The target is a bacterial 3-oxoacyl-(acyl-carrier-protein) reductase.

Target sequence: MTHRVALITGGAKGIGRGIALDLAQQQWCVAICYRTSAAEAEETARAIEARGGRALTRRCDVSEPTAAREFAATVEKEWGHIDALINGAGPYHRVNLFDETVAGWNEMFDGNLHPIFYLAQAVAPGMKARKYGRIITFSMANTEQMVSQPDVTAHYIAKAGVLILTRTLAKLLAPHGITVNTISPGFIDSGSAPPEELAGMTKRIPAGYIGTVDDVVAAVRFLLGDDARYVNGANIQISGAWGI

Starting nanobody, numbered sequentially along the chain: QVQLVESGGGSVQAGGSLRLSCAASGNIDDIQIMGWFRQGPGKEREGVASIRVISGRTYYTDSVKGRFTISQDNAKNTIYLQMNSLKPEDTAMYFCAGAEYSIAGALKPEQYDYWGRGTQVTVSS

Every structure and binding outcome here is computed rather than measured.

## Variant 1

Is Y101L a stronger binder, a weaker binder, or essentially unchanged?

Prediction: Essentially unchanged. In CDR3, Tyr101 packs against the target's Leu56, Arg58 and Thr74 and hydrogen-bonds to Glu78; leucine only grazes Thr57 and Thr74. Binder Ile103 gains contact with target Leu56, perhaps compensating. The starting design remains the running best.

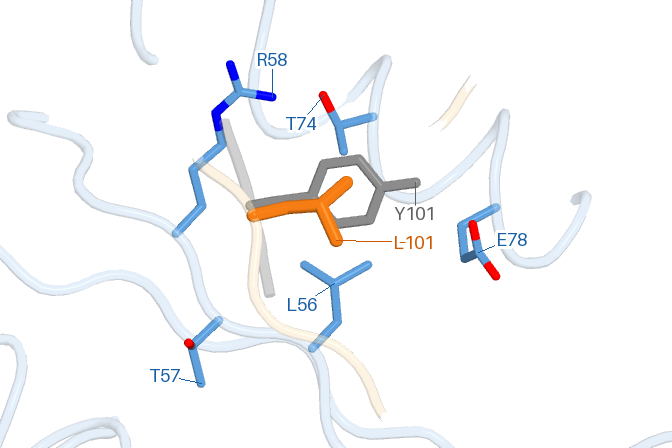
Y101L near Leu56, Arg58 and Glu78, with the old side chain gray, the new one orange and target residues blue. In every panel, a dashed line is a polar contact in that particular model; some don't hold up in repeat predictions, and the text doesn't count them.

## Variant 2

Which binds more tightly, R57K+Y101I or the running best?

Prediction: The variant, which becomes the running best. In CDR2, Arg57 pairs with the target's Glu49 but also presses against its like-charged Arg46; lysine makes no lasting contact. Ile101 packs against target Leu56 and Arg58. Less repulsion or a better hydrophobic fit could explain the gain, so neither mutation alone gets the credit.

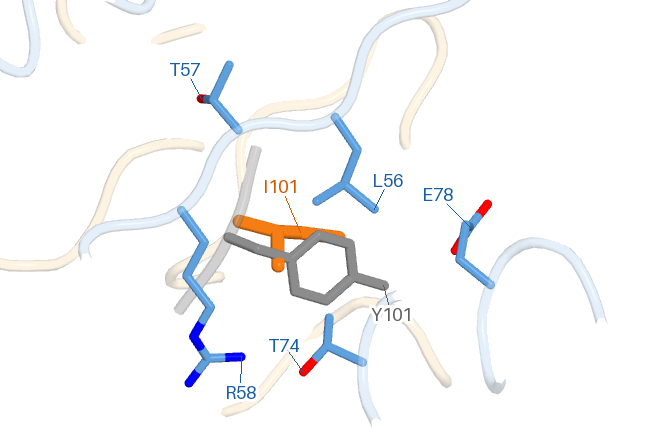
Y101I beside target Leu56 and Arg58.

## Variant 3

Is R52K+S102M likely to reinforce the interaction?

Prediction: No, it is likely to undermine it severely. Arg52 in CDR2 forms salt bridges with the target's Glu42 and Glu49, whereas lysine holds only Glu42. Met102 in CDR3 keeps the backbone hydrogen bond to target Thr57 but trades serine's hydrogen bond to Glu42 for packing. Both mutations remove polar contacts from an acidic patch, a plausible cause.

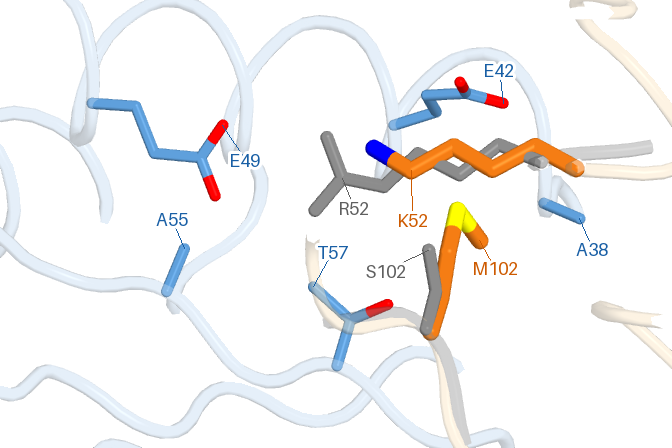
R52K+S102M around target Glu42, Glu49 and Thr57.

## Variant 4

Does D30N+S102V+E110K strengthen binding, weaken it, or leave it alone?

Prediction: It weakens binding greatly. Asp30 in CDR1 normally pairs with the target's Arg59, Ser102 bonds to Glu42 and Thr57, and Glu110 in CDR3 makes a backbone hydrogen bond to Lys77. The variant has no reliable modelled pose, so the damage cannot be assigned to any one mutation.

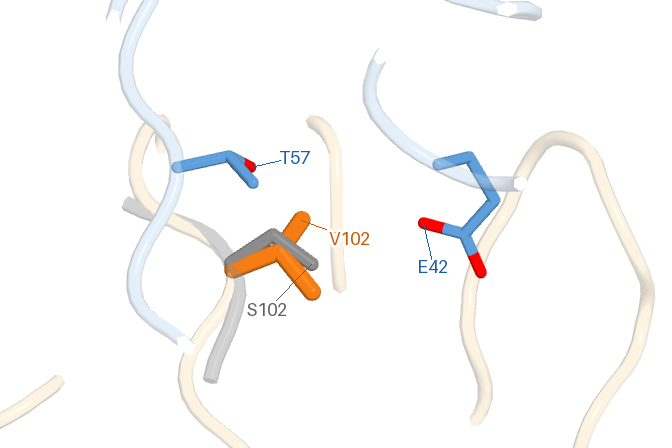
S102V near target Glu42 and Thr57.

## Variant 5

Between D30R+I103L and the running best, which binds more tightly?

Prediction: The running best, by far. Arg30 replaces the acidic partner of target Arg59 with a like charge, and Leu103 reshapes a CDR3 side chain that fits against target Leu56, Glu78 and Trp79. Either could be disruptive, but the variant's pose is too uncertain to tell.

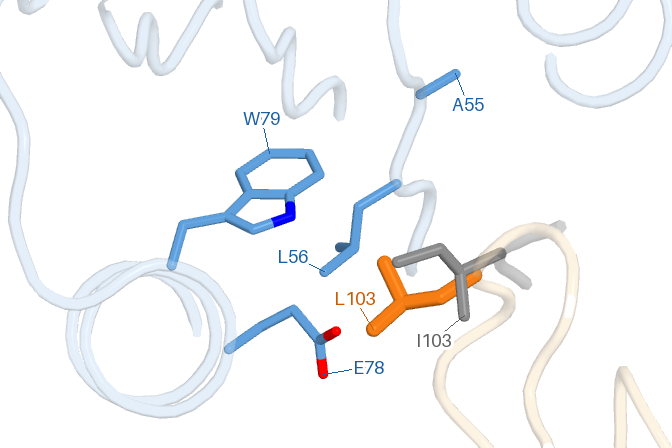
I103L, overlaid on the earlier design's pose, beside target Leu56, Glu78 and Trp79.

## Variant 6

Should R52M reinforce the interaction?

Prediction: No, it likely undermines it. Methionine is long but uncharged, and only brushes the target's Glu42, where arginine pairs with both Glu42 and Glu49. This isolated mutation suggests that positive charge matters here.

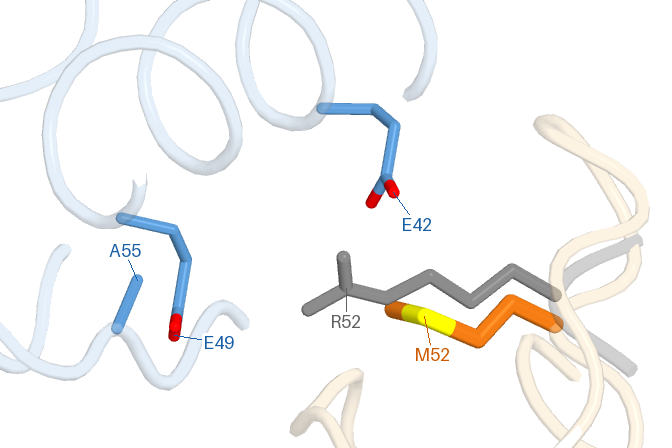
R52M facing target Glu42 and Glu49.

## Variant 7

Where does R52K+I54G belong: stronger, weaker, or unchanged?

Prediction: Weaker. Lys52 again pairs with the target's Glu42 but not Glu49. Glycine also removes the CDR2 side chain that rests on target Ala38 and Ala39. Both losses may contribute.

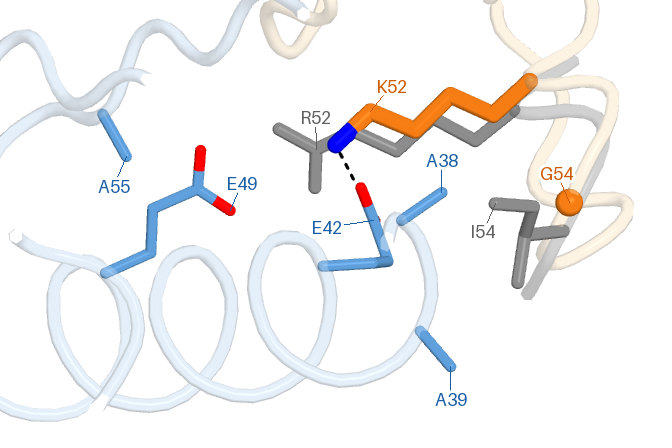
R52K+I54G near target Ala38, Ala39, Glu42 and Glu49.

## Variant 8

Does Q32W or the running best hold the target more tightly?

Prediction: The running best, by a wide margin. Gln32 in CDR1 only skims the target's Tyr34 and Ala38. Tryptophan hydrogen-bonds to Tyr34 and packs against Ala38, but binder Arg52 loses its salt bridge to Glu42. The bulky ring may gain local contacts at the expense of the wider fit.

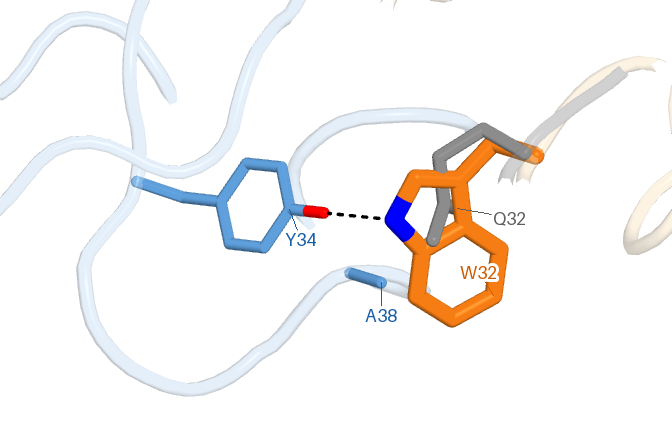
Q32W beside target Tyr34 and Ala38.

## Variant 9

Is the interaction likely to benefit from Q111R?

Prediction: No, it likely suffers badly. Gln111 in CDR3 packs against and hydrogen-bonds to the target's Glu78. Arginine might seem a natural partner for that acid, yet no dependable pose emerges. Its length, or repulsion from target Lys77, could be responsible.

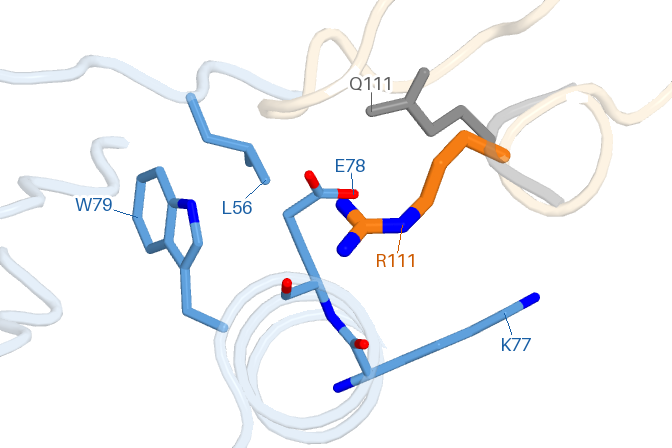
Q111R, overlaid on the earlier design's pose, near target Lys77 and Glu78.

## Variant 10

Is S102R stronger, weaker, or about the same?

Prediction: Weaker. Arginine keeps the backbone bond to the target's Thr57, packs against Ala45 and replaces serine's hydrogen bond to Glu42 with salt bridges to Glu42 and Glu49. However, binder Ile101 loses contact with Leu56. A large side chain may displace its neighbours while courting acids that binder Arg52 already serves.

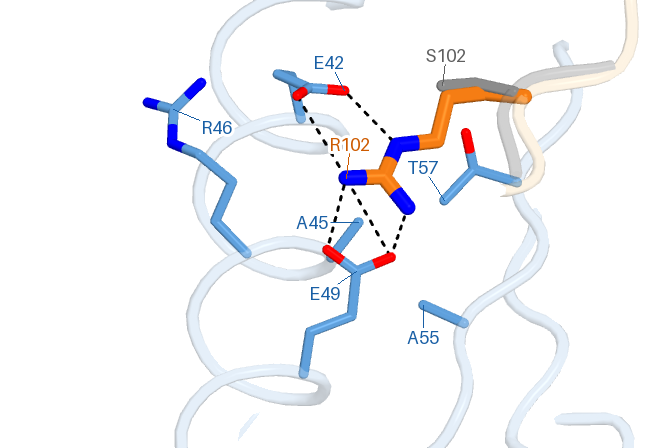
S102R among target Glu42, Ala45, Glu49 and Thr57.

## Variant 11

Which is the tighter binder, S102I or the running best?

Prediction: The running best, by a long way. Isoleucine packs against the target's Glu42 and Thr57 and keeps the backbone bond, but cannot hydrogen-bond to Glu42. Binder Ile101 loses target Leu56, and Ile103 loses Trp79. Every replacement so far is larger than serine, suggesting that space is limited.

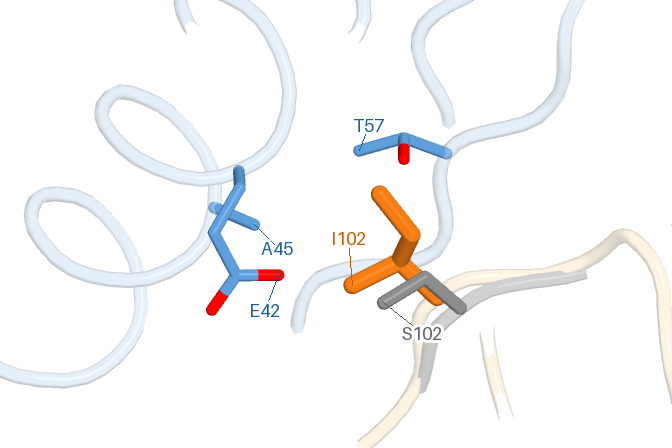
S102I beside target Glu42 and Thr57.

## Variant 12

Is D30Y+I101K+I103V likely to reinforce binding?

Prediction: No, it likely undermines it heavily, leaving no trustworthy pose. The mutations remove the acid paired with the target's Arg59, put a charge where Ile101 meets Leu56 and Arg58, and shorten the side chain touching Leu56, Glu78 and Trp79. Their effects cannot be separated.

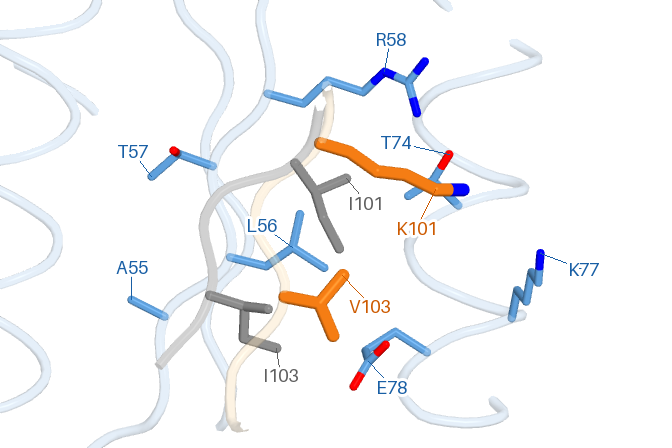
I101K+I103V, overlaid on the earlier design's pose, near target Leu56, Arg58 and Glu78.

## Variant 13

Does E100L make a stronger binder, a weaker one, or no difference?

Prediction: No real difference, and the running best stays. Glu100 in CDR3 forms a salt bridge with the target's Arg58; leucine packs against it instead, and binder Gln32 regains a hydrogen bond to Tyr34. This salt bridge appears replaceable.

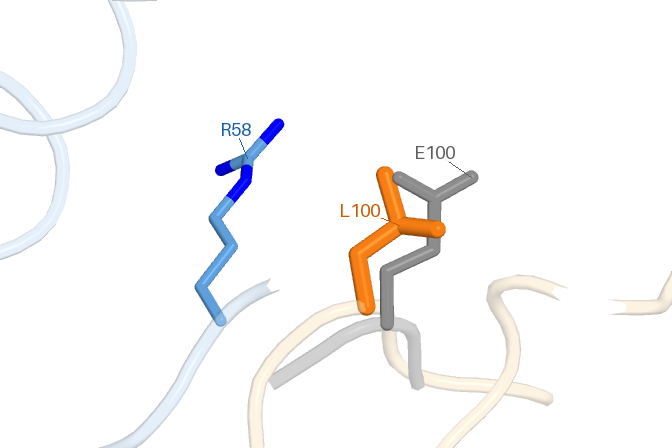
E100L beside target Arg58.

## Variant 14

Compared with the running best, how tightly does D29R+K57I+K108R bind?

Prediction: More tightly, and all three mutations carry forward. Asp29 in CDR1 and Lys57 in CDR2 have no persistent target contacts. Arg29 now packs against the target's Arg59 despite their like charges, and Ile57 packs against Arg46 without repulsion. Arg108 in CDR3 preserves lysine's salt bridge to target Glu78. Added packing may explain the gain, but no mutation is tested alone.

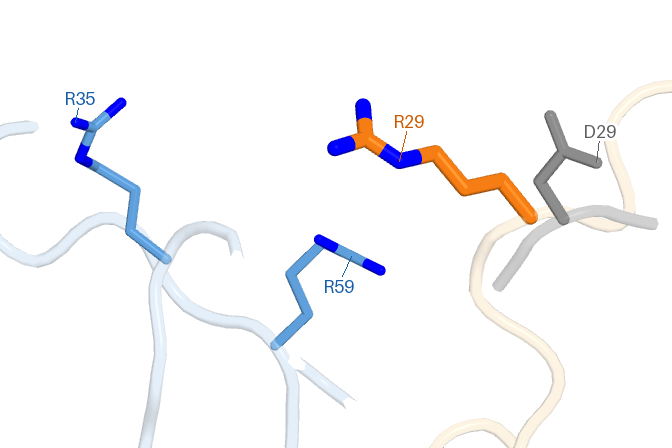
D29R near target Arg35 and Arg59.

## Variant 15

Is Q32L likely to reinforce the interaction?

Prediction: Yes, and it becomes the running best. Leucine replaces glutamine's hydrogen bond to the target's Tyr34 with packing against that residue. A medium-sized hydrophobic side chain seems to suit the aromatic ring without tryptophan's bulk.

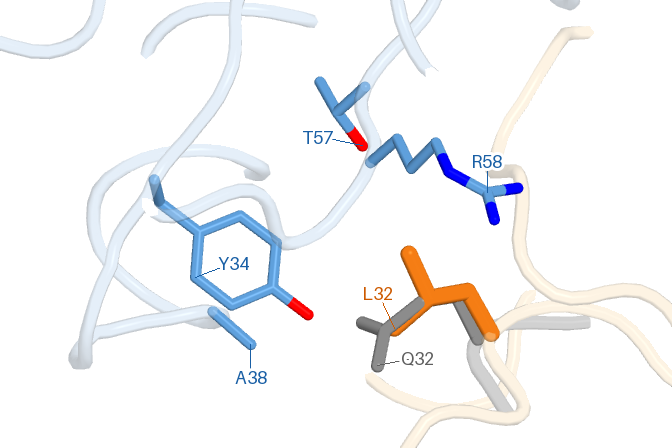
Q32L beside target Tyr34 and Ala38.

## Variant 16

Does I101K count as stronger, weaker, or unchanged?

Prediction: Much weaker. Lysine packs against the target's Leu56, as isoleucine does, and adds a salt bridge to Glu78, so the contacts alone do not explain the loss. Confining a charge beside Leu56 and near target Arg58 may cost more than the bridge returns.

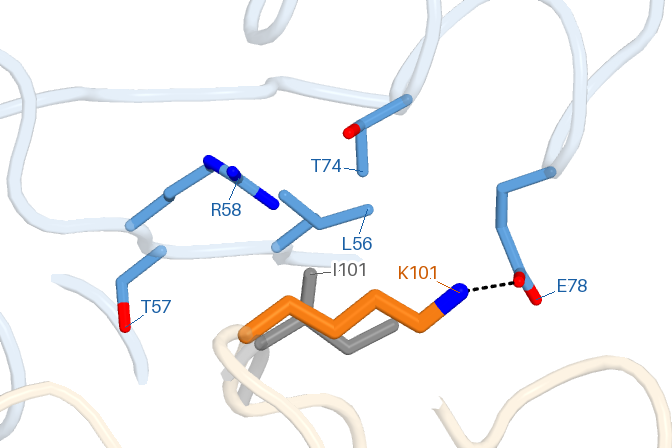
I101K among target Leu56, Arg58 and Glu78.

## Variant 17

Which binds more tightly, A104K or the running best?

Prediction: Neither; they look equivalent, and the running best stays. Ala104 in CDR3 lightly touches the target's Glu49 and Ala55. Lysine packs against Glu49 without forming a salt bridge, while binder Gln111 loses its packing against Glu78, perhaps cancelling any gain.

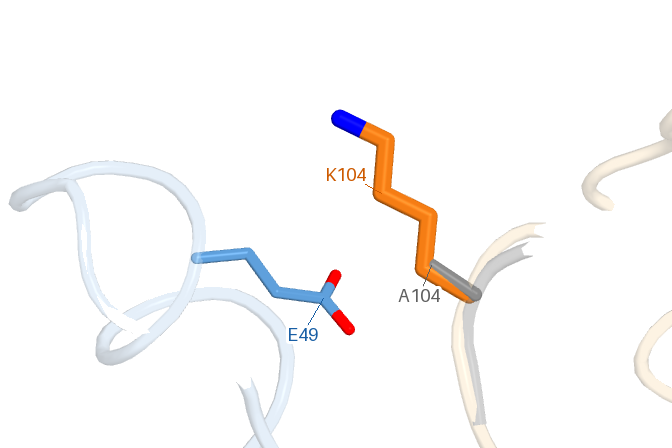
A104K beside target Glu49.

## What this target wants

The best design overall is variant 15, carrying D29R+Q32L+R57I+Y101I+K108R. It has a confidently modelled interface and is predicted to bind far better than the start.

Final sequence: QVQLVESGGGSVQAGGSLRLSCAASGNIRDILIMGWFRQGPGKEREGVASIRVISGITYYTDSVKGRFTISQDNAKNTIYLQMNSLKPEDTAMYFCAGAEISIAGALRPEQYDYWGRGTQVTVSS

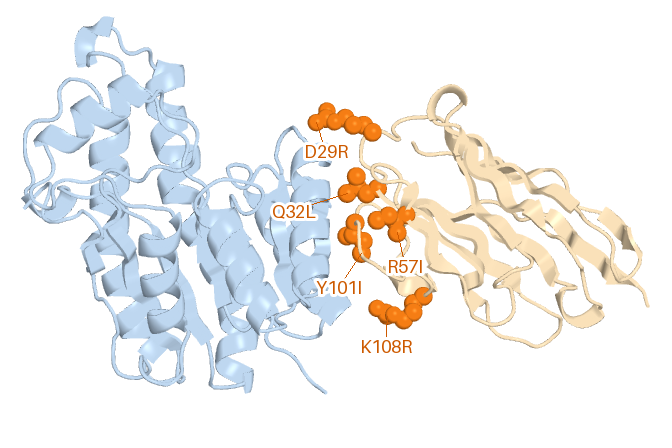
The final complex, with the target pale blue, the binder pale orange and side chains that differ from the start as orange spheres.

The predictions favor arginine at binder position 52, spanning the target's Glu42 and Glu49, and a small serine at 102, bonding to Glu42 and, through its backbone, to Thr57. They favor keeping Gln111 against target Glu78. Asp30 against Arg59 and a positive residue at 108 against Glu78 also persist, though neither is tested alone.

Around these polar contacts, the predictions favor medium-sized hydrophobic side chains, most clearly Leu32 on the target's Tyr34. Binder Ile101 on Leu56, Ile103 on Glu78 and Trp79, Ile54 on Ala38 and Glu42, and Ile57 on Arg46 fit the same pattern, with less direct evidence. Positions 100 and 104 tolerate the substitutions tried.

The predictions disfavor tryptophan at 32, losing the charge at 52, larger residues at 102, lysine at 101 and arginine at 111. On this surface, an extra salt bridge can accompany weaker predicted binding, so fit appears to matter as much as charge.